# Side-chain swaps in a nanobody against a PAS domain-containing protein

The target is a PAS domain-containing protein from Erythrobacteraceae, possibly a single domain of it.

Target sequence: MGDGGIDQGQLDRLFTSALEAAVARIEKDGHFFPLVFELRANGIIHNLAVLDLAPINGSEGVRERLAELLRPRAESGKIHAVAIVLHRPSEKAFCVQMRASNYSRDIEVPFSIGVEGLIRRRRRVTLGDFTAEQATNAIF

Starting nanobody (VHH, 116 residues): QLQLVESGGGLVQAGGSMRLSCAASGSISIDTMGWHRQAPGKQRELVAAIYDRYTRYDDSVKGRFTISRDNTKNTVYLQMNSLKVEDTAVYYCARKGLLGSNELYWGQGTQVTVSS

Structure prediction before any mutation:
Amino acid sequence: MGDGGIDQGQLDRLFTSALEAAVARIEKDGHFFPLVFELRANGIIHNLAVLDLAPINGSEGVRERLAELLRPRAESGKIHAVAIVLHRPSEKAFCVQMRASNYSRDIEVPFSIGVEGLIRRRRRVTLGDFTAEQATNAIF
Amino acid sequence: QLQLVESGGGLVQAGGSMRLSCAASGSISIDTMGWHRQAPGKQRELVAAIYDRYTRYDDSVKGRFTISRDNTKNTVYLQMNSLKVEDTAVYYCARKGLLGSNELYWGQGTQVTVSS
Repeated sequence: MGDGGIDQGQLDRLFTSALEAAVARIEKDGHFFPLVFELRANGIIHNLAVLDLAPINGSEGVRERLAELLRPRAESGKIHAVAIVLHRPSEKAFCVQMRASNYSRDIEVPFSIGVEGLIRRRRRVTLGDFTAEQATNAIF
Repeated sequence: QLQLVESGGGLVQAGGSMRLSCAASGSISIDTMGWHRQAPGKQRELVAAIYDRYTRYDDSVKGRFTISRDNTKNTVYLQMNSLKVEDTAVYYCARKGLLGSNELYWGQGTQVTVSS
């Protein structure tokens, strides 16, 4: 790619950053609130604070609120891609929503939690098979 | 087209060790890579998978097999220790790309035969 979209290497870095953060939060706390990672125009990946973007007051869907917050940043050219990570505890999975002008897929990441350690018992995440589905691009 | 070429198979005594390699013709850094095996008369089954640093194993091989990757060589490895006769199978390298279809791309396979 060189047409103003995001290339596969950048998508991988963005996805991996989001994945690692989700795994870390699950291992530490057993859950997480939505995470948002931006690939900015300068090529830097930035984790936005959940409180800055999370639905704070709400009857409105997390998806709709995040799109409203991110769309102006995408339109102005400040960001080239985003990854939004949502925990789905009843399905023992999380979803990474990847969005760029040339990419819009939801990646389902199943996981299981084991307990590890001889003396200090701690959570260890094992990832299942990733699957991806086309998704409507409400941001770019 | 990305090609996957397995090597390292052969005949080995039970209790022995063997290392399989899967060389890819292009970058695999953004892919889930894996090893599957098919014993005579059985369905192909997952043995191990790796994405980045995250690994997953079939229960029958945990503690004996290790999957790893070297992205500078575009190569995935399967180290197999404490081999058993029931590990006898054709081993296939597989790739699933994050940006592509959900379908797996397969190598041609390498035979592993474990003799008692």

The target site joins a helical face, from Q8 to V23, with strand residues Y103, R105 and I107 and a strand-and-loop stretch from T126 to A132. Numbering is sequential along each chain and follows no antibody scheme. All structures and outcomes here are computed rather than measured. Each step changes the parent, the best design so far, which is replaced only where stated.

## CDR3 and CDR2 across the helix and strands

Step 1 swaps L to P at position 98, where the CDR3 leucine rests on target F15. The predicted result is a gain in binding, and the variant becomes the parent. Proline touches target Q8 instead, and its ring may help by restricting the loop's shape.

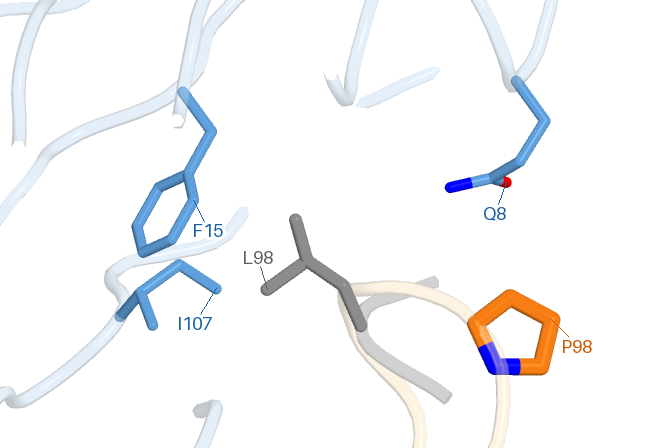
L to P at position 98, with the old side chain gray, the new one orange and target Q8, F15 and I107 blue. In every panel, a dashed line is a polar contact in that particular model; a bond that most other predictions lack is treated as absent in the text.

Step 2 swaps Y to Q at position 51 and R to D at position 56, both in CDR2. The tyrosine contacts target F15, L19 and F130 and hydrogen-bonds to T16; the arginine bonds to the L127 and G128 backbone. This sequence is predicted to bind far more loosely and cannot be placed reliably. Lost aromatic packing or a new acid near target D129 could be responsible.

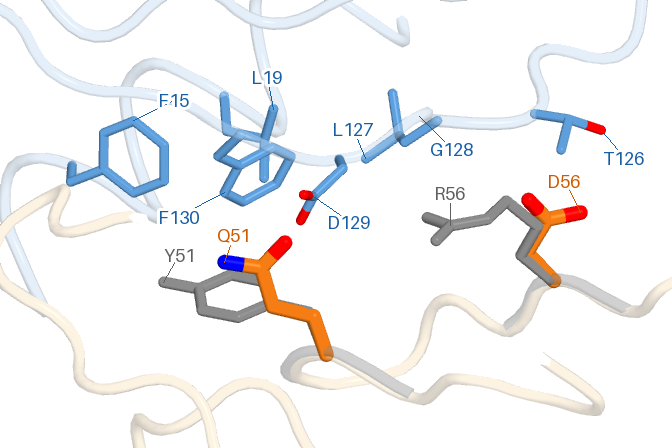
Y to Q at position 51 and R to D at position 56, overlaid on the parent's pose near target F15, L19 and T126 to F130.

Step 3 swaps G to L at position 100, where glycine only grazes target Y103, R105, I107 and A132. In silico, this looks like a downgrade. Leucine meets target Q8 and makes a backbone hydrogen bond to R105, while binder P98 reaches target F130. These added contacts do not explain the loss.

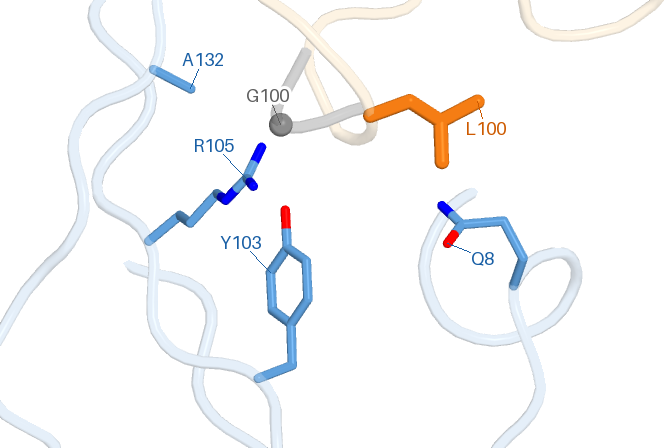
G to L at position 100, with target Q8, Y103, R105 and A132.

## The salt bridges

Step 4 swaps K to Y at position 96, whose lysine forms a salt bridge with target D129 and bonds to the F130 backbone. The swap produces far looser predicted binding, with no dependable pose. Tyrosine probably cannot replace a charged group that serves both partners.

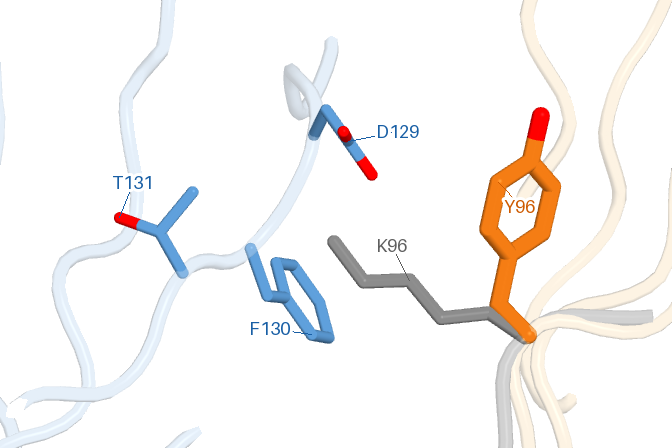
K to Y at position 96, overlaid on the parent's pose beside target D129, F130 and T131.

Step 5 swaps R to D at position 53, where arginine pairs with target E20. This variant is expected to bind far more loosely, and its placement is uncertain. Repulsion is a likely cause, particularly as binder D52 already lies near the same glutamate.

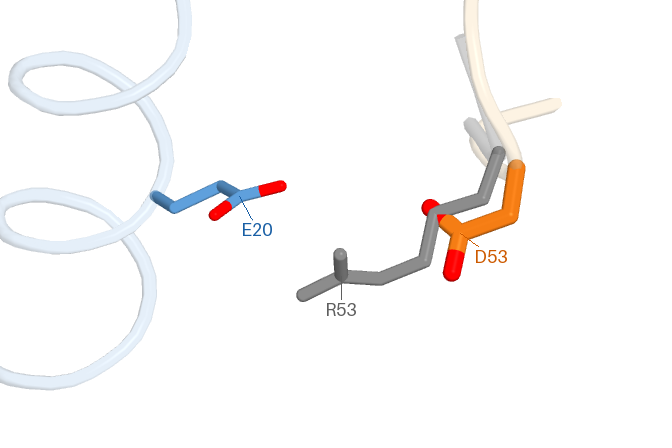
R to D at position 53, overlaid on the parent's pose beside target E20.

## The CDR2 tyrosines and the CDR3 loop

Step 6 swaps Y to A at position 54 and P to H at position 98. The tyrosine covers target L19, E20, V23 and L127, and the proline touches Q8. The computed result is a large loss in binding, without a convincing complex. Uncovering that mostly nonpolar patch is a plausible cause, although histidine may contribute.

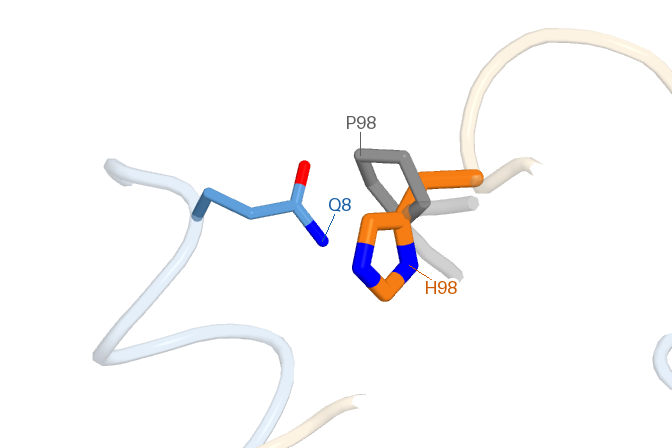
P to H at position 98, overlaid on the parent's pose beside target Q8.

Step 7 swaps Y to W at position 51 and N to Y at position 102. The tyrosine sits among target F15, T16, L19 and F130; the asparagine bonds to the A132 backbone. This sequence is modelled as binding far more loosely, with no settled pose. Either larger ring might crowd its site.

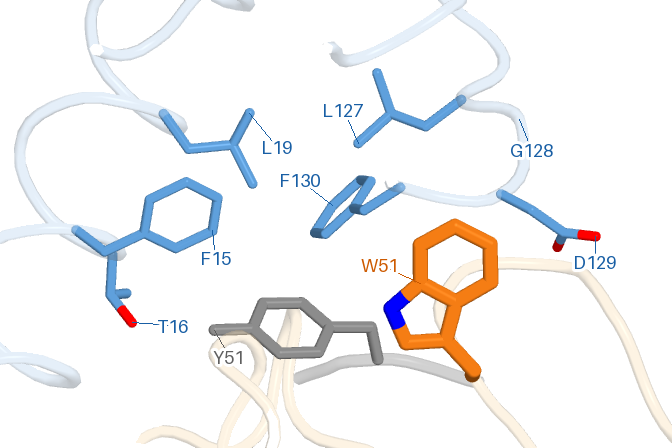
Y to W at position 51, with target F15, T16, L19 and L127 to F130.

Step 8 swaps G to N at position 97 and G to L at position 100. The first glycine has no steady target contact, and the second only brushes the strands. Computationally, this is a large upgrade, and both swaps carry forward. Leucine repeats its step 3 contacts, while asparagine just skims target Q8 and D12. Only binder N97 distinguishes this variant from step 3, so it makes the difference alongside L100, perhaps by shaping the loop, since its contacts explain little.

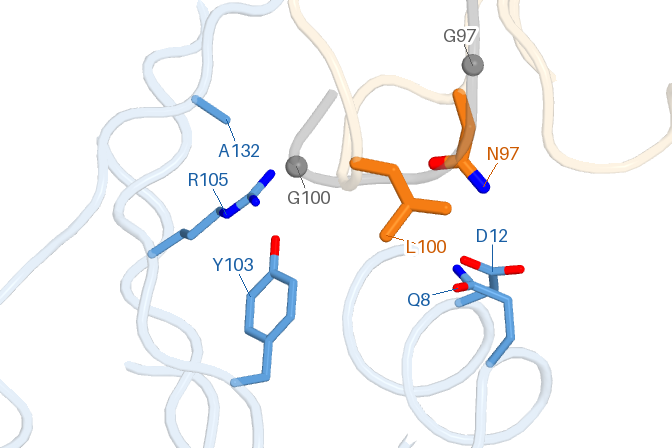
G to N at position 97 and G to L at position 100, with target Q8, D12, Y103, R105 and A132.

Step 9 swaps I to K at position 30, in CDR1 against target D12, and Y to F at position 51, whose hydroxyl bonds to target T16. The pair produces roughly equivalent predicted binding and is not retained. Lysine still touches target D12, and phenylalanine keeps F15, L19 and F130. The ring thus seems more important than the hydroxyl, unless the swaps offset each other.

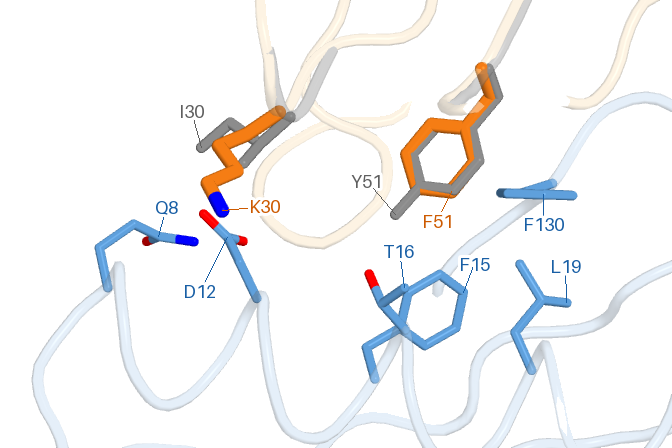
I to K at position 30 and Y to F at position 51, with target D12, F15, T16, L19 and F130.

Step 10 swaps P to I at position 98 and L to Y at position 99. Proline touches target F130, and leucine lies against L11, D12, F15 and I107. This variant is predicted to bind more tightly and becomes the parent. Isoleucine spans target I107, F130, T131 and A132, while tyrosine keeps leucine's packing and adds a hydrogen bond to D12. Binder Y51 shifts its bond from target T16 to D12. The broader packing and added bond may together outweigh lost backbone bonds to target R105.

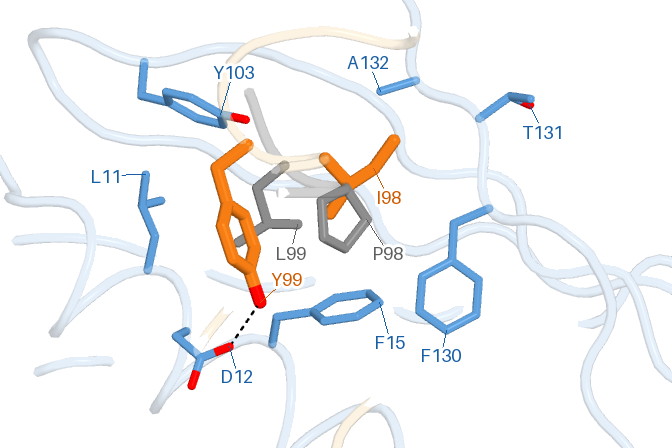
P to I at position 98 and L to Y at position 99, with target L11, D12, F15 and F130 to A132.

Step 11 swaps Y to G at position 51, where tyrosine now bonds to target D12 and contacts F15, T16, L19 and F130. The predicted result is a large loss in binding, with no reliable pose. This single swap supports the ring's role as an anchor between the helix and target F130, though glycine may also loosen CDR2.

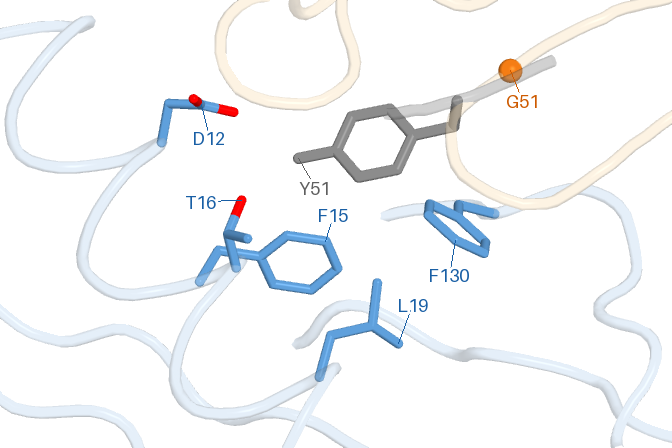
Y to G at position 51, with target D12, F15, T16, L19 and F130.

Step 12 swaps Y to D at position 51, in that same patch, and I to N at position 98, against target I107 and F130 to A132. This sequence is expected to bind far more loosely and finds no clear placement. Both swaps bring small polar groups to largely hydrophobic surfaces, where burial is probably costly.

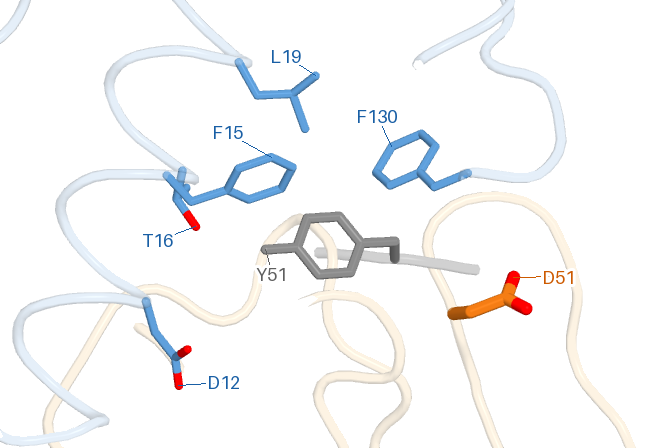
Y to D at position 51, with target D12, F15, T16, L19 and F130.

## The target helix and the T126 to A132 stretch

Step 13 swaps I to Y at position 30, against target Q8 and D12, and K to M at position 96, the partner of target D129. In silico, this is a large downgrade that leaves the pose unresolved. Methionine approximates lysine's shape without its charge, so the missing salt bridge is suspect, as in step 4, but the tyrosine's share is unknown.

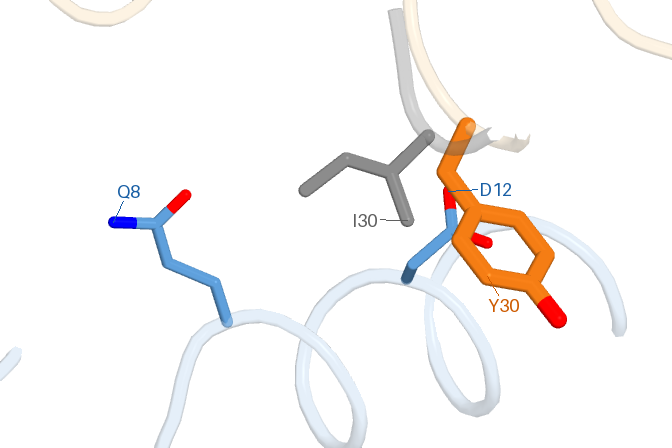
I to Y at position 30, overlaid on the parent's pose beside target Q8 and D12.

Step 14 swaps I to K at position 30 and N to Q at position 102. Isoleucine touches target Q8 and D12; asparagine touches T131 and bonds to the A132 backbone. The pair produces far looser modelled binding. Lysine keeps only target D12, glutamine makes no lasting contact, and binder Y51 and N97 lose hydrogen bonds to the helix. Because the lysine appears tolerated in step 9, on an earlier parent, glutamine's extra length is the likelier cause.

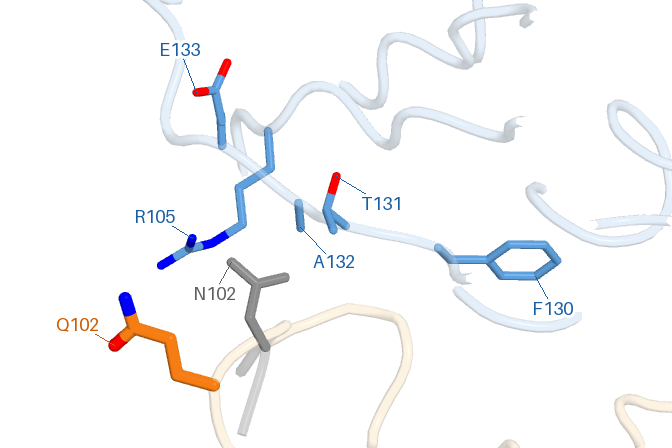
N to Q at position 102, with target R105 and F130 to E133.

Step 15 swaps Y to K at position 99 and S to G at position 101. Tyrosine contacts target L11, D12, F15 and I107, while serine grazes R105. This variant is predicted to bind more loosely. Lysine gains a salt bridge with target D12 but gives up L11 and I107. Charge may not repay the lost packing, and glycine may add unhelpful flexibility.

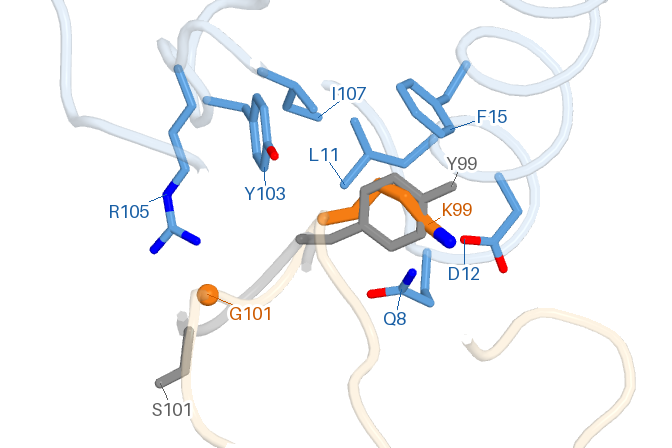
Y to K at position 99 and S to G at position 101, with target L11, D12, F15, R105 and I107.

Step 16 swaps I to N at position 30, beside target Q8 and D12, and Y to Q at position 54, over target L19, V23 and L127. The computed result is a large loss in binding, with no trustworthy pose. As in step 6, the nonpolar patch may need the ring, although neither step isolates it.

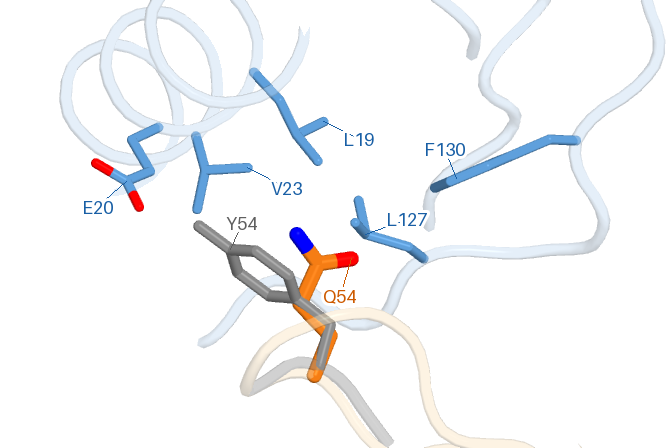
Y to Q at position 54, overlaid on the parent's pose near target L19, E20, V23 and L127.

Step 17 swaps R to T at position 56 and K to M at position 96. Arginine lies along target T126, G128 and D129 and bonds to the L127 backbone; lysine pairs with D129. This sequence is predicted to bind far more loosely and lacks a defined placement. Removing two positive charges near that aspartate probably releases the target loop.

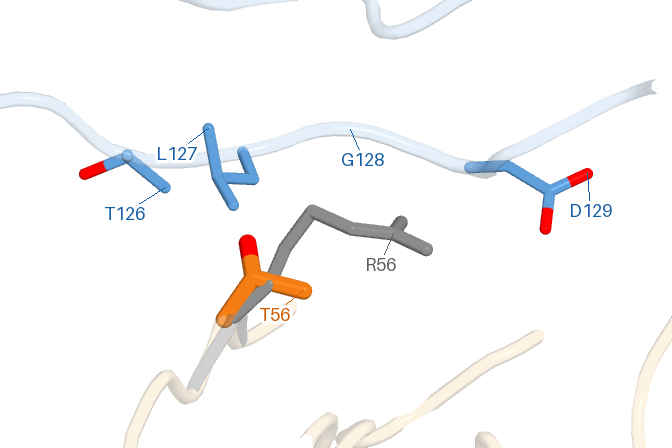
R to T at position 56, overlaid on the parent's pose beside target T126 to D129.

Step 18 swaps I to Q at position 30, against target Q8 and D12, and R to L at position 56, along target T126 to D129. Computationally, this is a large downgrade. Glutamine keeps both contacts and adds a hydrogen bond to target Q8, but leucine retains only G128, and binder Y54 loses target V23. This points to arginine's lost reach and backbone bond as the likelier cause.

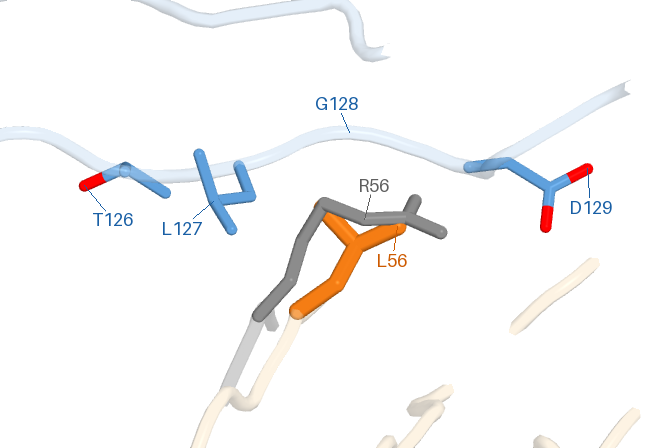
R to L at position 56, with target T126 to D129.

## The whole interface

The best design comes from step 10 and is predicted to bind far better than the start. It carries G to N at position 97, L to I at position 98, L to Y at position 99 and G to L at position 100.

Final sequence: QLQLVESGGGLVQAGGSMRLSCAASGSISIDTMGWHRQAPGKQRELVAAIYDRYTRYDDSVKGRFTISRDNTKNTVYLQMNSLKVEDTAVYYCARKNIYLSNELYWGQGTQVTVSS

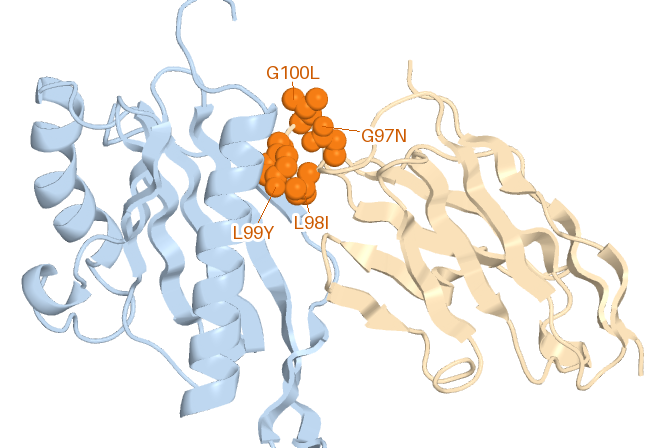
The final complex, with the target pale blue, the binder pale orange and side chains that differ from the start as orange spheres.

The predictions favor a binder with an aromatic ring at position 51, tyrosine or possibly phenylalanine, against target F15, L19 and F130, and positive charges at positions 53 and 96 facing target E20 and D129. Paired swaps suggest also keeping binder Y54 on its nonpolar patch, and R56 and N102 within reach of the target backbone. In CDR3, the predictions favor N97 together with L100, and bulky I98 and Y99 covering the strands and helix. They disfavor acids near target E20 or D129, small or polar replacements for the interface tyrosines, and leucine at position 100 while position 97 remains glycine.